The target is a YARHG domain-containing protein from Paracoccaceae.

Target sequence: MPRLIATFLLLLTVSPALANDPYCERPWFIRNLIFDRAGYCFSSALGQSVFDNSDCTGTDVALSDRDSQAVAQIRELEAWMGCKMDTGVRRLETLPELQDLRRFAVLPVPIDEGSYGCIGYLGPDLPLYTAPGAITGPVMGTIRVGSSILFEYMPERGWDFVTAYADGWKGPPSASGWLDMRFGEPECQDYAG

Starting minibinder: KIKKLKHQFYRLISLLPDDMKEFFTKLFKEFSKETGGNEDFIKFFLEMLEKFVKEYIKYKKER

Predicted complex (target, then binder):
């Protein structure tokens, strides 16, 4: 009996630390990356762990009109989802996937409802860019035939921020970035969502 | 398919100024509510919205 009780109590004490909800980590990360780019000085353990505070300027930072609107939309999404981010922890579980967003000049706003996917893209290579309309800038990635394409972000100026996968929805993305959608829907074998 | 249609709505209004975005968002919500989210009615709404957006863009180009 004492060994069974001790083993049971040990199992209770070995329970993994609660991680933040992965669905809440993405909007939190994007919103705070906007602030980080504007020079925000994070005081929380999570903020200091995820972002580089060495060059920060304060907590009263100036945002562009577009970024102010994006932050407001993301805060509404977080409230709608009931997100309660624990900023006392020192890591995001989904950070390896979220880090890719740092490459883009314009950060996308996650969509609350209306995510969908293209299965088996049928057309020619599609270039992806760092921002809506940035066709004279660098190509950030390329979507190739057969790809799955995920539309999870609010469109801007007829452009979508997309994530593409070479083989199903698994593994690391093969490409991500802003796709010009003003001239039509990509042809796909099927759609999800 | 309803998620794809909702996304297409957001894409269409992303081409419009903020006051029109607000108007069509309210209209889309009421239309969805009144039609019970029926896909055929939503597709019809989006077809009409697409025509409006195309005419608006044409008008802006000619000015």

All structures and outcomes here are computed, and no experiment backs them.

Trial 1. In the binder's first helix, Lys3 rests against target Gly114 and Gly193, Arg11 forms salt bridges with target Asp160 and Glu185, and Ser14 hydrogen-bonds to the target backbone at Arg157 and Gly158. What follows from Lys3→Phe, Arg11→Met and Ser14→Gln?

Prediction: A large loss against the parent, the best design so far. No reliable binding mode emerges. Methionine cannot pair with acids, a plausible cause, though the mutations are not tested separately.

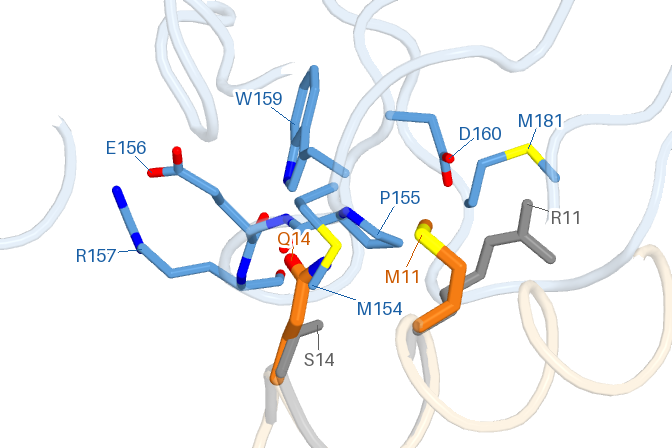
Arg11→Met and Ser14→Gln, overlaid on the parent's pose near target Pro155 and Asp160, with old side chains gray, new ones orange and target residues blue. Here and below, any dashes link polar atoms that lie close in one sampled model; a bond that most other predictions lack is treated as absent in the text.

Trial 2. Binder Leu15 lies against target Arg157 and Gly158, next to Ser14's backbone bonds. How do Lys3→Val, Ser14→Asp and Leu15→Phe fare?

Prediction: The variant ranks far lower. Val3 and Phe15 keep the old contacts, but Asp14 loses target Pro155 and the Gly158 bond. Its charge may be unwelcome beside target Glu156.

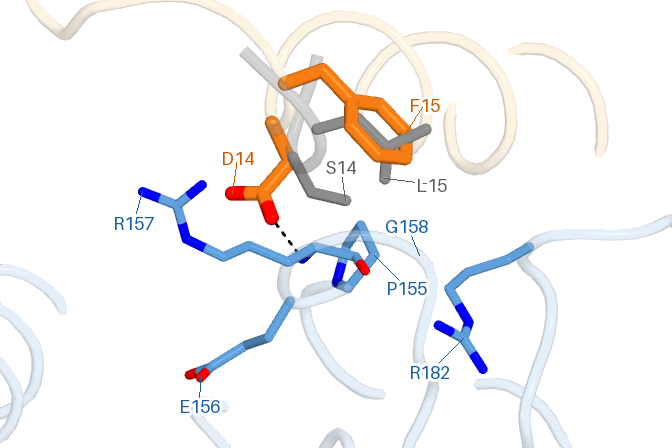
Ser14→Asp and Leu15→Phe beside target Glu156, Arg157 and Gly158.

Trial 3. Binder Ile2 only grazes target Gly193. What does Ile2→Leu do?

Prediction: The ranking holds about level, and the parent stays. Leu2 finds no lasting partner, suggesting a peripheral position.

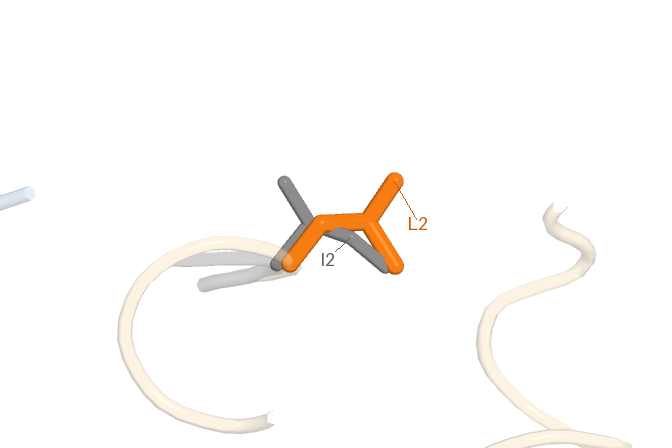
Ile2→Leu, with no target residue close enough to draw.

Trial 4. Besides its salt bridges, binder Arg11 hydrogen-bonds to target Tyr116, while Lys3 meets target Gly114 and Ser14 meets target Glu156. What about Lys3→Arg, Arg11→Asn and Ser14→Glu?

Prediction: Predicted affinity is much lower, and the binder's placement is uncertain. Removing a positive charge and adding a negative one probably suits this acidic surface poorly.

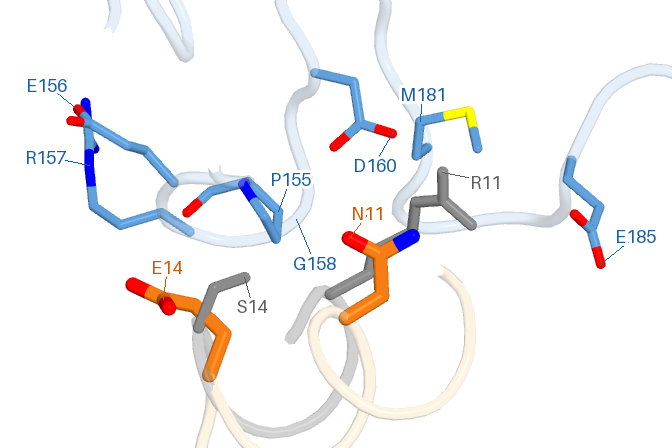
Arg11→Asn and Ser14→Glu near target Glu156, Asp160 and Glu185.

Trial 5. Binder His7 nestles among target Ile111, Tyr116, Phe151 and Pro155, hydrogen-bonding to Asp160 and the Gly114 backbone. Arg11 shares target Asp160, and Asp18, in the second helix, brushes target Gln69. How do His7→Thr, Arg11→Trp and Asp18→Ala compare?

Prediction: They score far below the parent, without a dependable pose. Replacing both partners of target Asp160 is a likely reason.

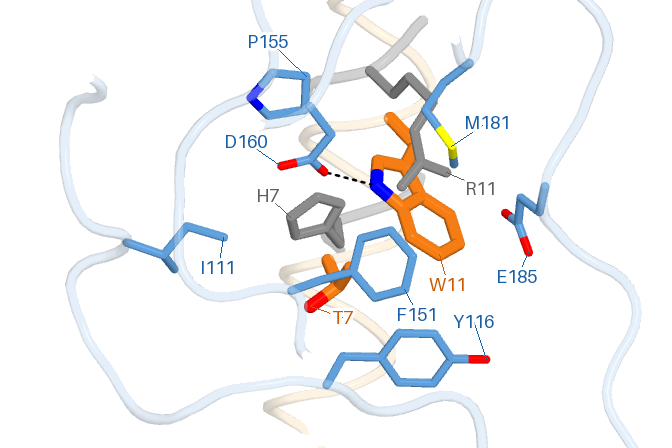
His7→Thr and Arg11→Trp near target Tyr116, Phe151 and Asp160.

Trial 6. Binder Tyr10 covers target Ile111, Met154 and Pro155, a helical turn beyond His7's pocket and two beyond Lys3's contact with target Gly114. What comes of Lys3→Asn, His7→Tyr and Tyr10→Phe?

Prediction: A loss. Asn3 bonds to the target's Ser115 backbone, and Phe10 keeps the hydrophobic contacts. Tyr7 touches more of the target but lacks the Asp160 bond, and binder Lys6 loses its salt bridge to target Glu113. Extra contact may not replace those polar pairings.

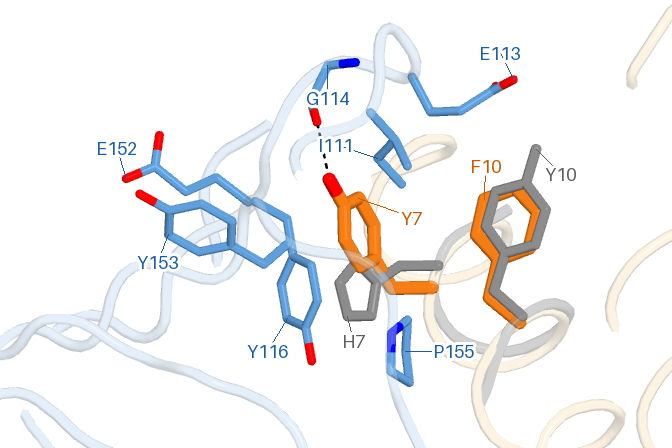
His7→Tyr and Tyr10→Phe near target Ile111, Glu113 and Tyr116.

Trial 7. Binder Lys1 makes a backbone hydrogen bond with target Gly193, while Tyr10 and Arg11 both lean on target Pro155. What happens with Lys1→Tyr, Tyr10→Glu and Arg11→Met?

Prediction: The design ranks much lower and has no trustworthy docked position. Arginine's salt bridges are again impossible, and Glu10 may be repelled by target Asp112 and Glu113.

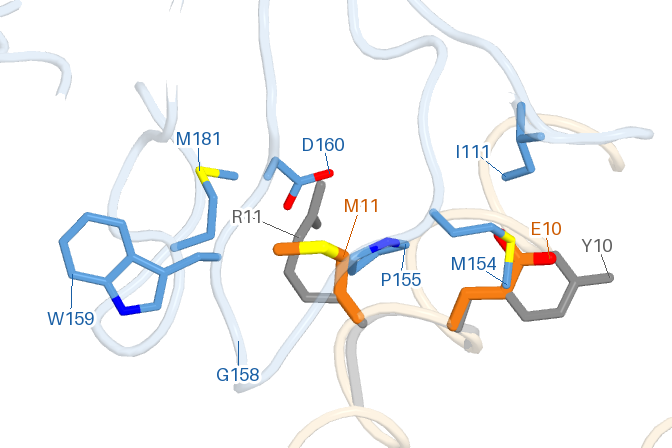
Tyr10→Glu and Arg11→Met, overlaid on the parent's pose near target Ile111, Pro155 and Asp160.

Trial 8. Binder Tyr10 offers a neutral ring to target Ile111, Met154 and Pro155. What does Tyr10→Lys do alone?

Prediction: A gain, making this the new parent. Lys10 keeps those contacts and adds a salt bridge to target Asp112 and a hydrogen bond to the Glu113 backbone. Its hydrocarbon stem apparently substitutes for the ring while its charged tip serves the acidic loop. Binder Gln8 also gains a bond to target Glu185.

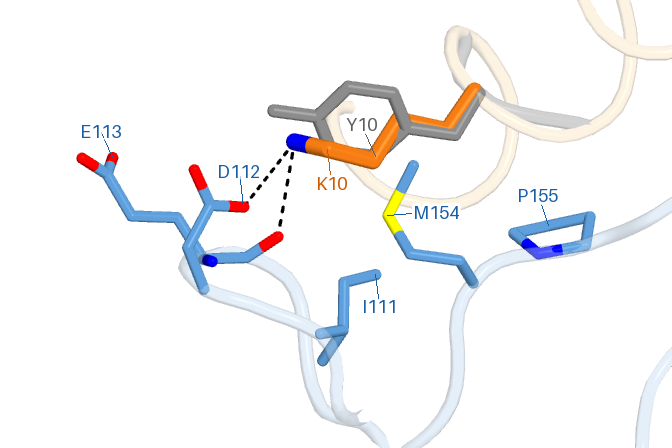
Tyr10→Lys with target Ile111, Asp112, Glu113, Met154 and Pro155.

Trial 9. Binder Arg11 lies along target Pro155, Gly158 and Met181 while engaging Tyr116, Asp160 and Glu185. How does Arg11→Gln fare?

Prediction: Predicted affinity is far lower. Gln11 keeps the packing and bonds to the target backbone at Gly158 and Met181, but the salt bridges and Tyr116 bond vanish. Binder Lys4 pairs with target Glu185 instead, evidently too little compensation. This isolated mutation suggests that arginine's charge and reach matter, consistent with every earlier replacement here.

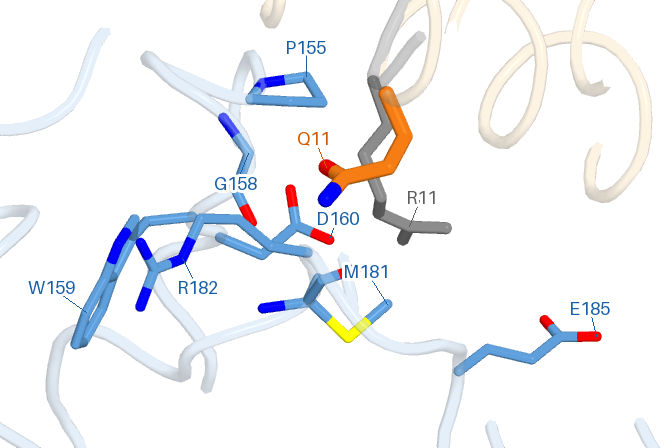
Arg11→Gln near target Gly158, Asp160, Met181 and Glu185.

Trial 10. Binder Gln8 bonds to target Glu185, while Ser14 and Leu15 sit against the target's Arg157–Gly158 loop. What is the effect of Gln8→Glu, Ser14→Arg and Leu15→Ala?

Prediction: A large loss, with no settled binding mode. Glu8 could repel target Glu185, Arg14 could crowd the loop, and Ala15 offers less surface. Their shares cannot be separated.

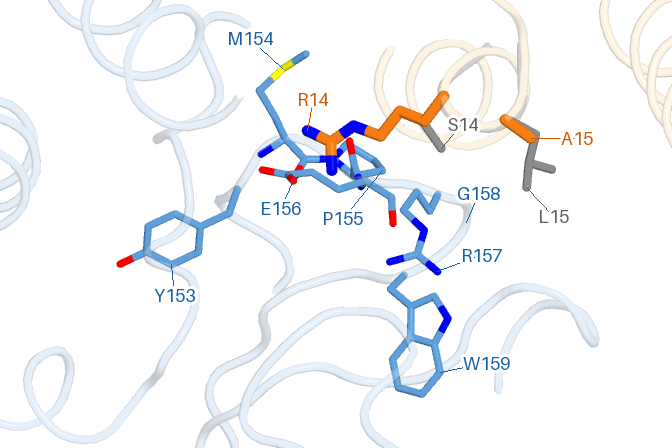
Ser14→Arg and Leu15→Ala, overlaid on the parent's pose near target Glu156, Arg157 and Gly158.

Trial 11. Binder His7 occupies the pocket by target Tyr116 and Phe151, bonding to Gly114 and Asp160. Where does His7→Glu rank?

Prediction: Far lower, and the complex cannot be placed reliably. Glutamate would bring negative charge into a partly hydrophobic pocket beside an aspartate, and it normally cannot donate the hydrogen bonds histidine can.

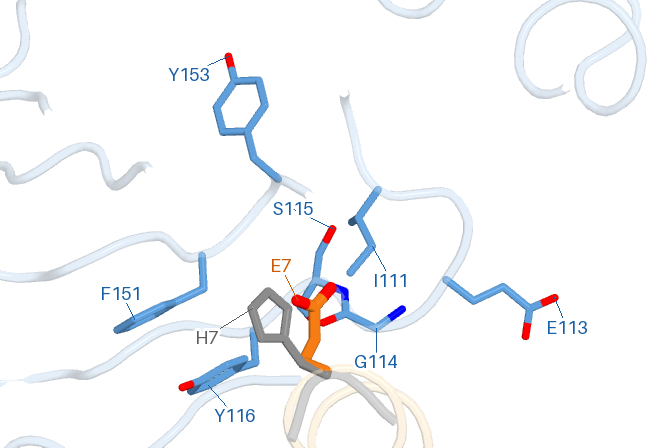
His7→Glu, overlaid on the parent's pose among target Ile111, Gly114, Tyr116 and Phe151.

Trial 12. Binder Leu15 touches target Arg157 and Gly158. What does Leu15→Phe do by itself?

Prediction: Essentially no change, so the parent stays. Phe15 also reaches target Arg182, without evident benefit. Its tolerance here suggests that the other mutations drove the loss in trial 2.

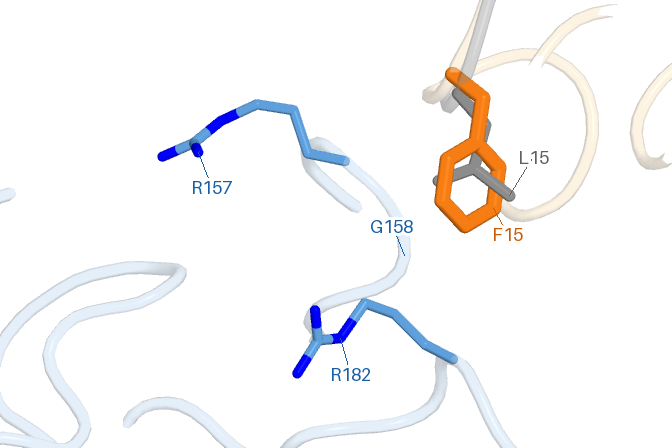
Leu15→Phe with target Arg157, Gly158 and Arg182.

Trial 13. Binder Lys3 contacts target Gly114 and Gly193, Lys6 forms a salt bridge with target Glu113, and Leu15 meets target Arg157 and Gly158. How do Lys3→Gly, Lys6→Ile and Leu15→Met compare?

Prediction: They score above the parent and are carried forward. Gly3 only skims the target, Ile6 trades the salt bridge for packing against target Glu113 and Gly114, and Met15 extends to target Arg182. Binder Gln8 loses its hydrogen bond. A snugger fit may explain the gain, but no single mutation can be credited.

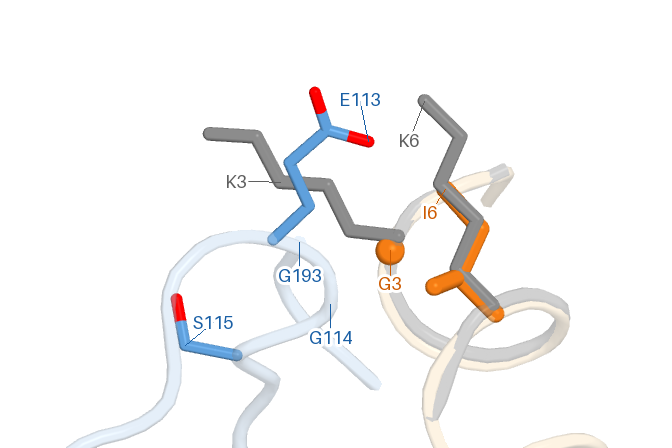
Lys3→Gly and Lys6→Ile near target Glu113, Gly114, Ser115 and Gly193.

Trial 14. Binder Lys1 and Ile2 lightly touch the target's C-terminal end, and Lys51, in the third helix, has no stable partner there. What follows from Lys1→Met, Ile2→Leu and Lys51→Glu?

Prediction: Predicted affinity is about the same, and none is kept. Met1 settles against target Tyr191 and Ala192, and binder Lys54 meets target Phe183, while Leu2 and Glu51 contribute little or no contact. These outlying additions seem to matter little.

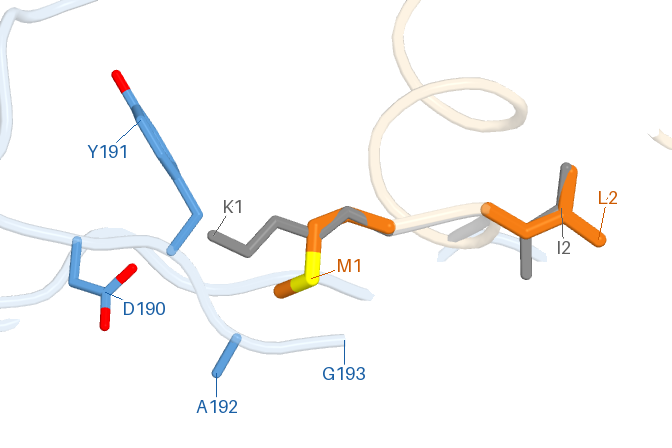
Lys1→Met and Ile2→Leu near target Tyr191, Ala192 and Gly193.

Trial 15. Binder Ile2 skirts target Gly193, Lys4 lies across target Tyr116, Glu185 and Tyr191, and His7 bonds to target Asp160 from its pocket. What about Ile2→Asn, Lys4→Val and His7→Arg?

Prediction: The variant scores well below the parent. Asn2 sits free, and Val4 retains only target Tyr116. Arg7 forms a salt bridge with target Asp160 but gives up Ile111 and Pro155, while binder Arg11 loses its links to target Asp160 and Tyr116. The arginines may be competing, though Val4's shorter reach could also contribute.

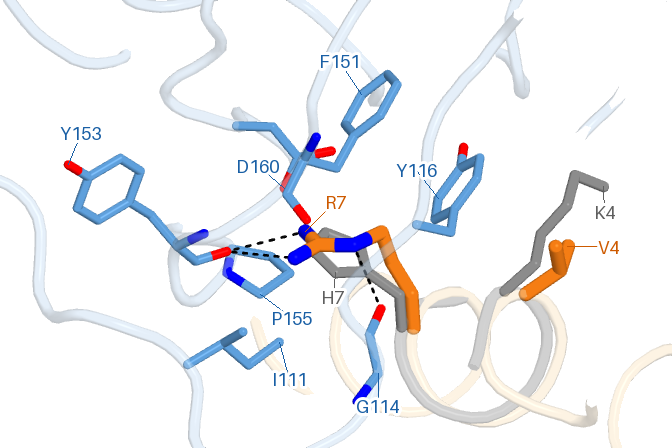
Lys4→Val and His7→Arg near target Tyr116, Phe151 and Asp160.

Trial 16. Binder Lys1 makes glancing contact with target Tyr191 and Gly193. What does Lys1→Met do alone?

Prediction: The ranking hardly moves, and the parent stands. Met1 is just as loosely engaged. Binder Lys54 and Ile57 now meet target Phe183, again without apparent benefit.

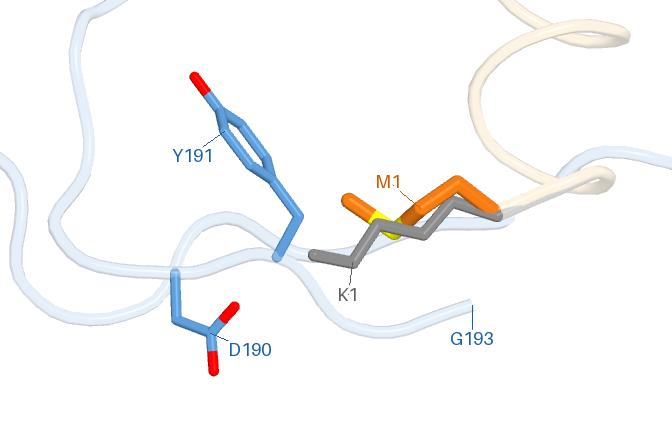
Lys1→Met near target Asp190, Tyr191 and Gly193.

Trial 17. Binder Lys4 and Arg11 both contact target Tyr116 and Glu185, and Met15 spans target Arg157, Gly158 and Arg182. How do Lys4→Met, Arg11→Asn and Met15→Tyr fare?

Prediction: A large loss. Met4 loses target Glu185, and Asn11 retains only target Pro155, although Tyr15 adds target Phe183. Given trial 9, the missing arginine is probably explanation enough.

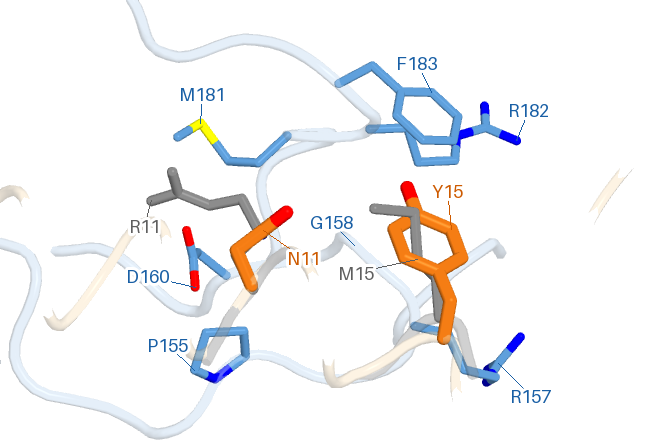
Arg11→Asn and Met15→Tyr near target Pro155, Asp160, Arg182 and Phe183.

Trial 18. Binder Glu34, in the second helix, has no persistent contact with the target. What does Glu34→Ala do?

Prediction: It ranks about level and is not kept. Ala34 also stays clear of the target. Binder Gln8 regains its bond to target Glu185, which the mutation's own contacts do not explain.

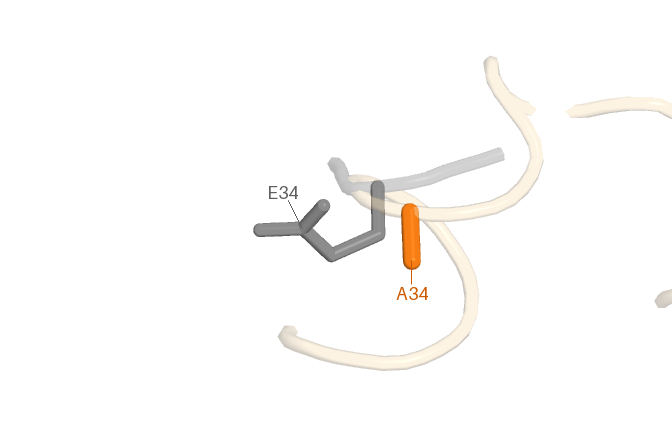
Glu34→Ala, with no target residue near enough to show.

The best design comes from trial 13 and carries Lys3→Gly, Lys6→Ile, Tyr10→Lys and Leu15→Met. It ranks above the start, with a confidently modelled interface.

Final sequence: KIGKLIHQFKRLISMLPDDMKEFFTKLFKEFSKETGGNEDFIKFFLEMLEKFVKEYIKYKKER

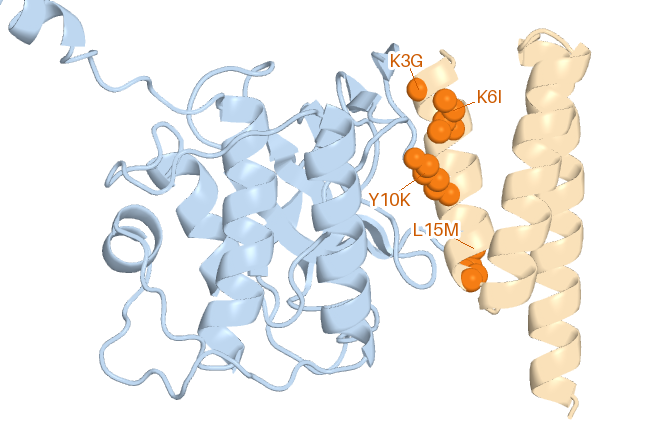
The final complex, with the target pale blue, the binder pale orange and side chains differing from the start as orange spheres.

The predictions favor an interface carried by the binder's first helix. His7 fills the target's Ile111–Tyr116–Phe151 pocket and bonds to Asp160, Arg11 bridges target Asp160 and Glu185, and Lys10 combines hydrophobic packing with a charge for target Asp112. These positions have single-mutation support. A long Lys4 over target Tyr116 and Tyr191 and a small, polar Ser14 against the target's Arg157–Gly158 loop also appear preferred, though they change only in combinations. Binder position 15 accepts leucine, phenylalanine or methionine, and Gly3 and Ile6 do well alongside Met15.

The predictions argue against acidic residues at binder positions 7, 10 and 14, neutral replacements for Arg11, and a second arginine competing for target Asp160. Extra contacts at the margins bring no evident predicted gain.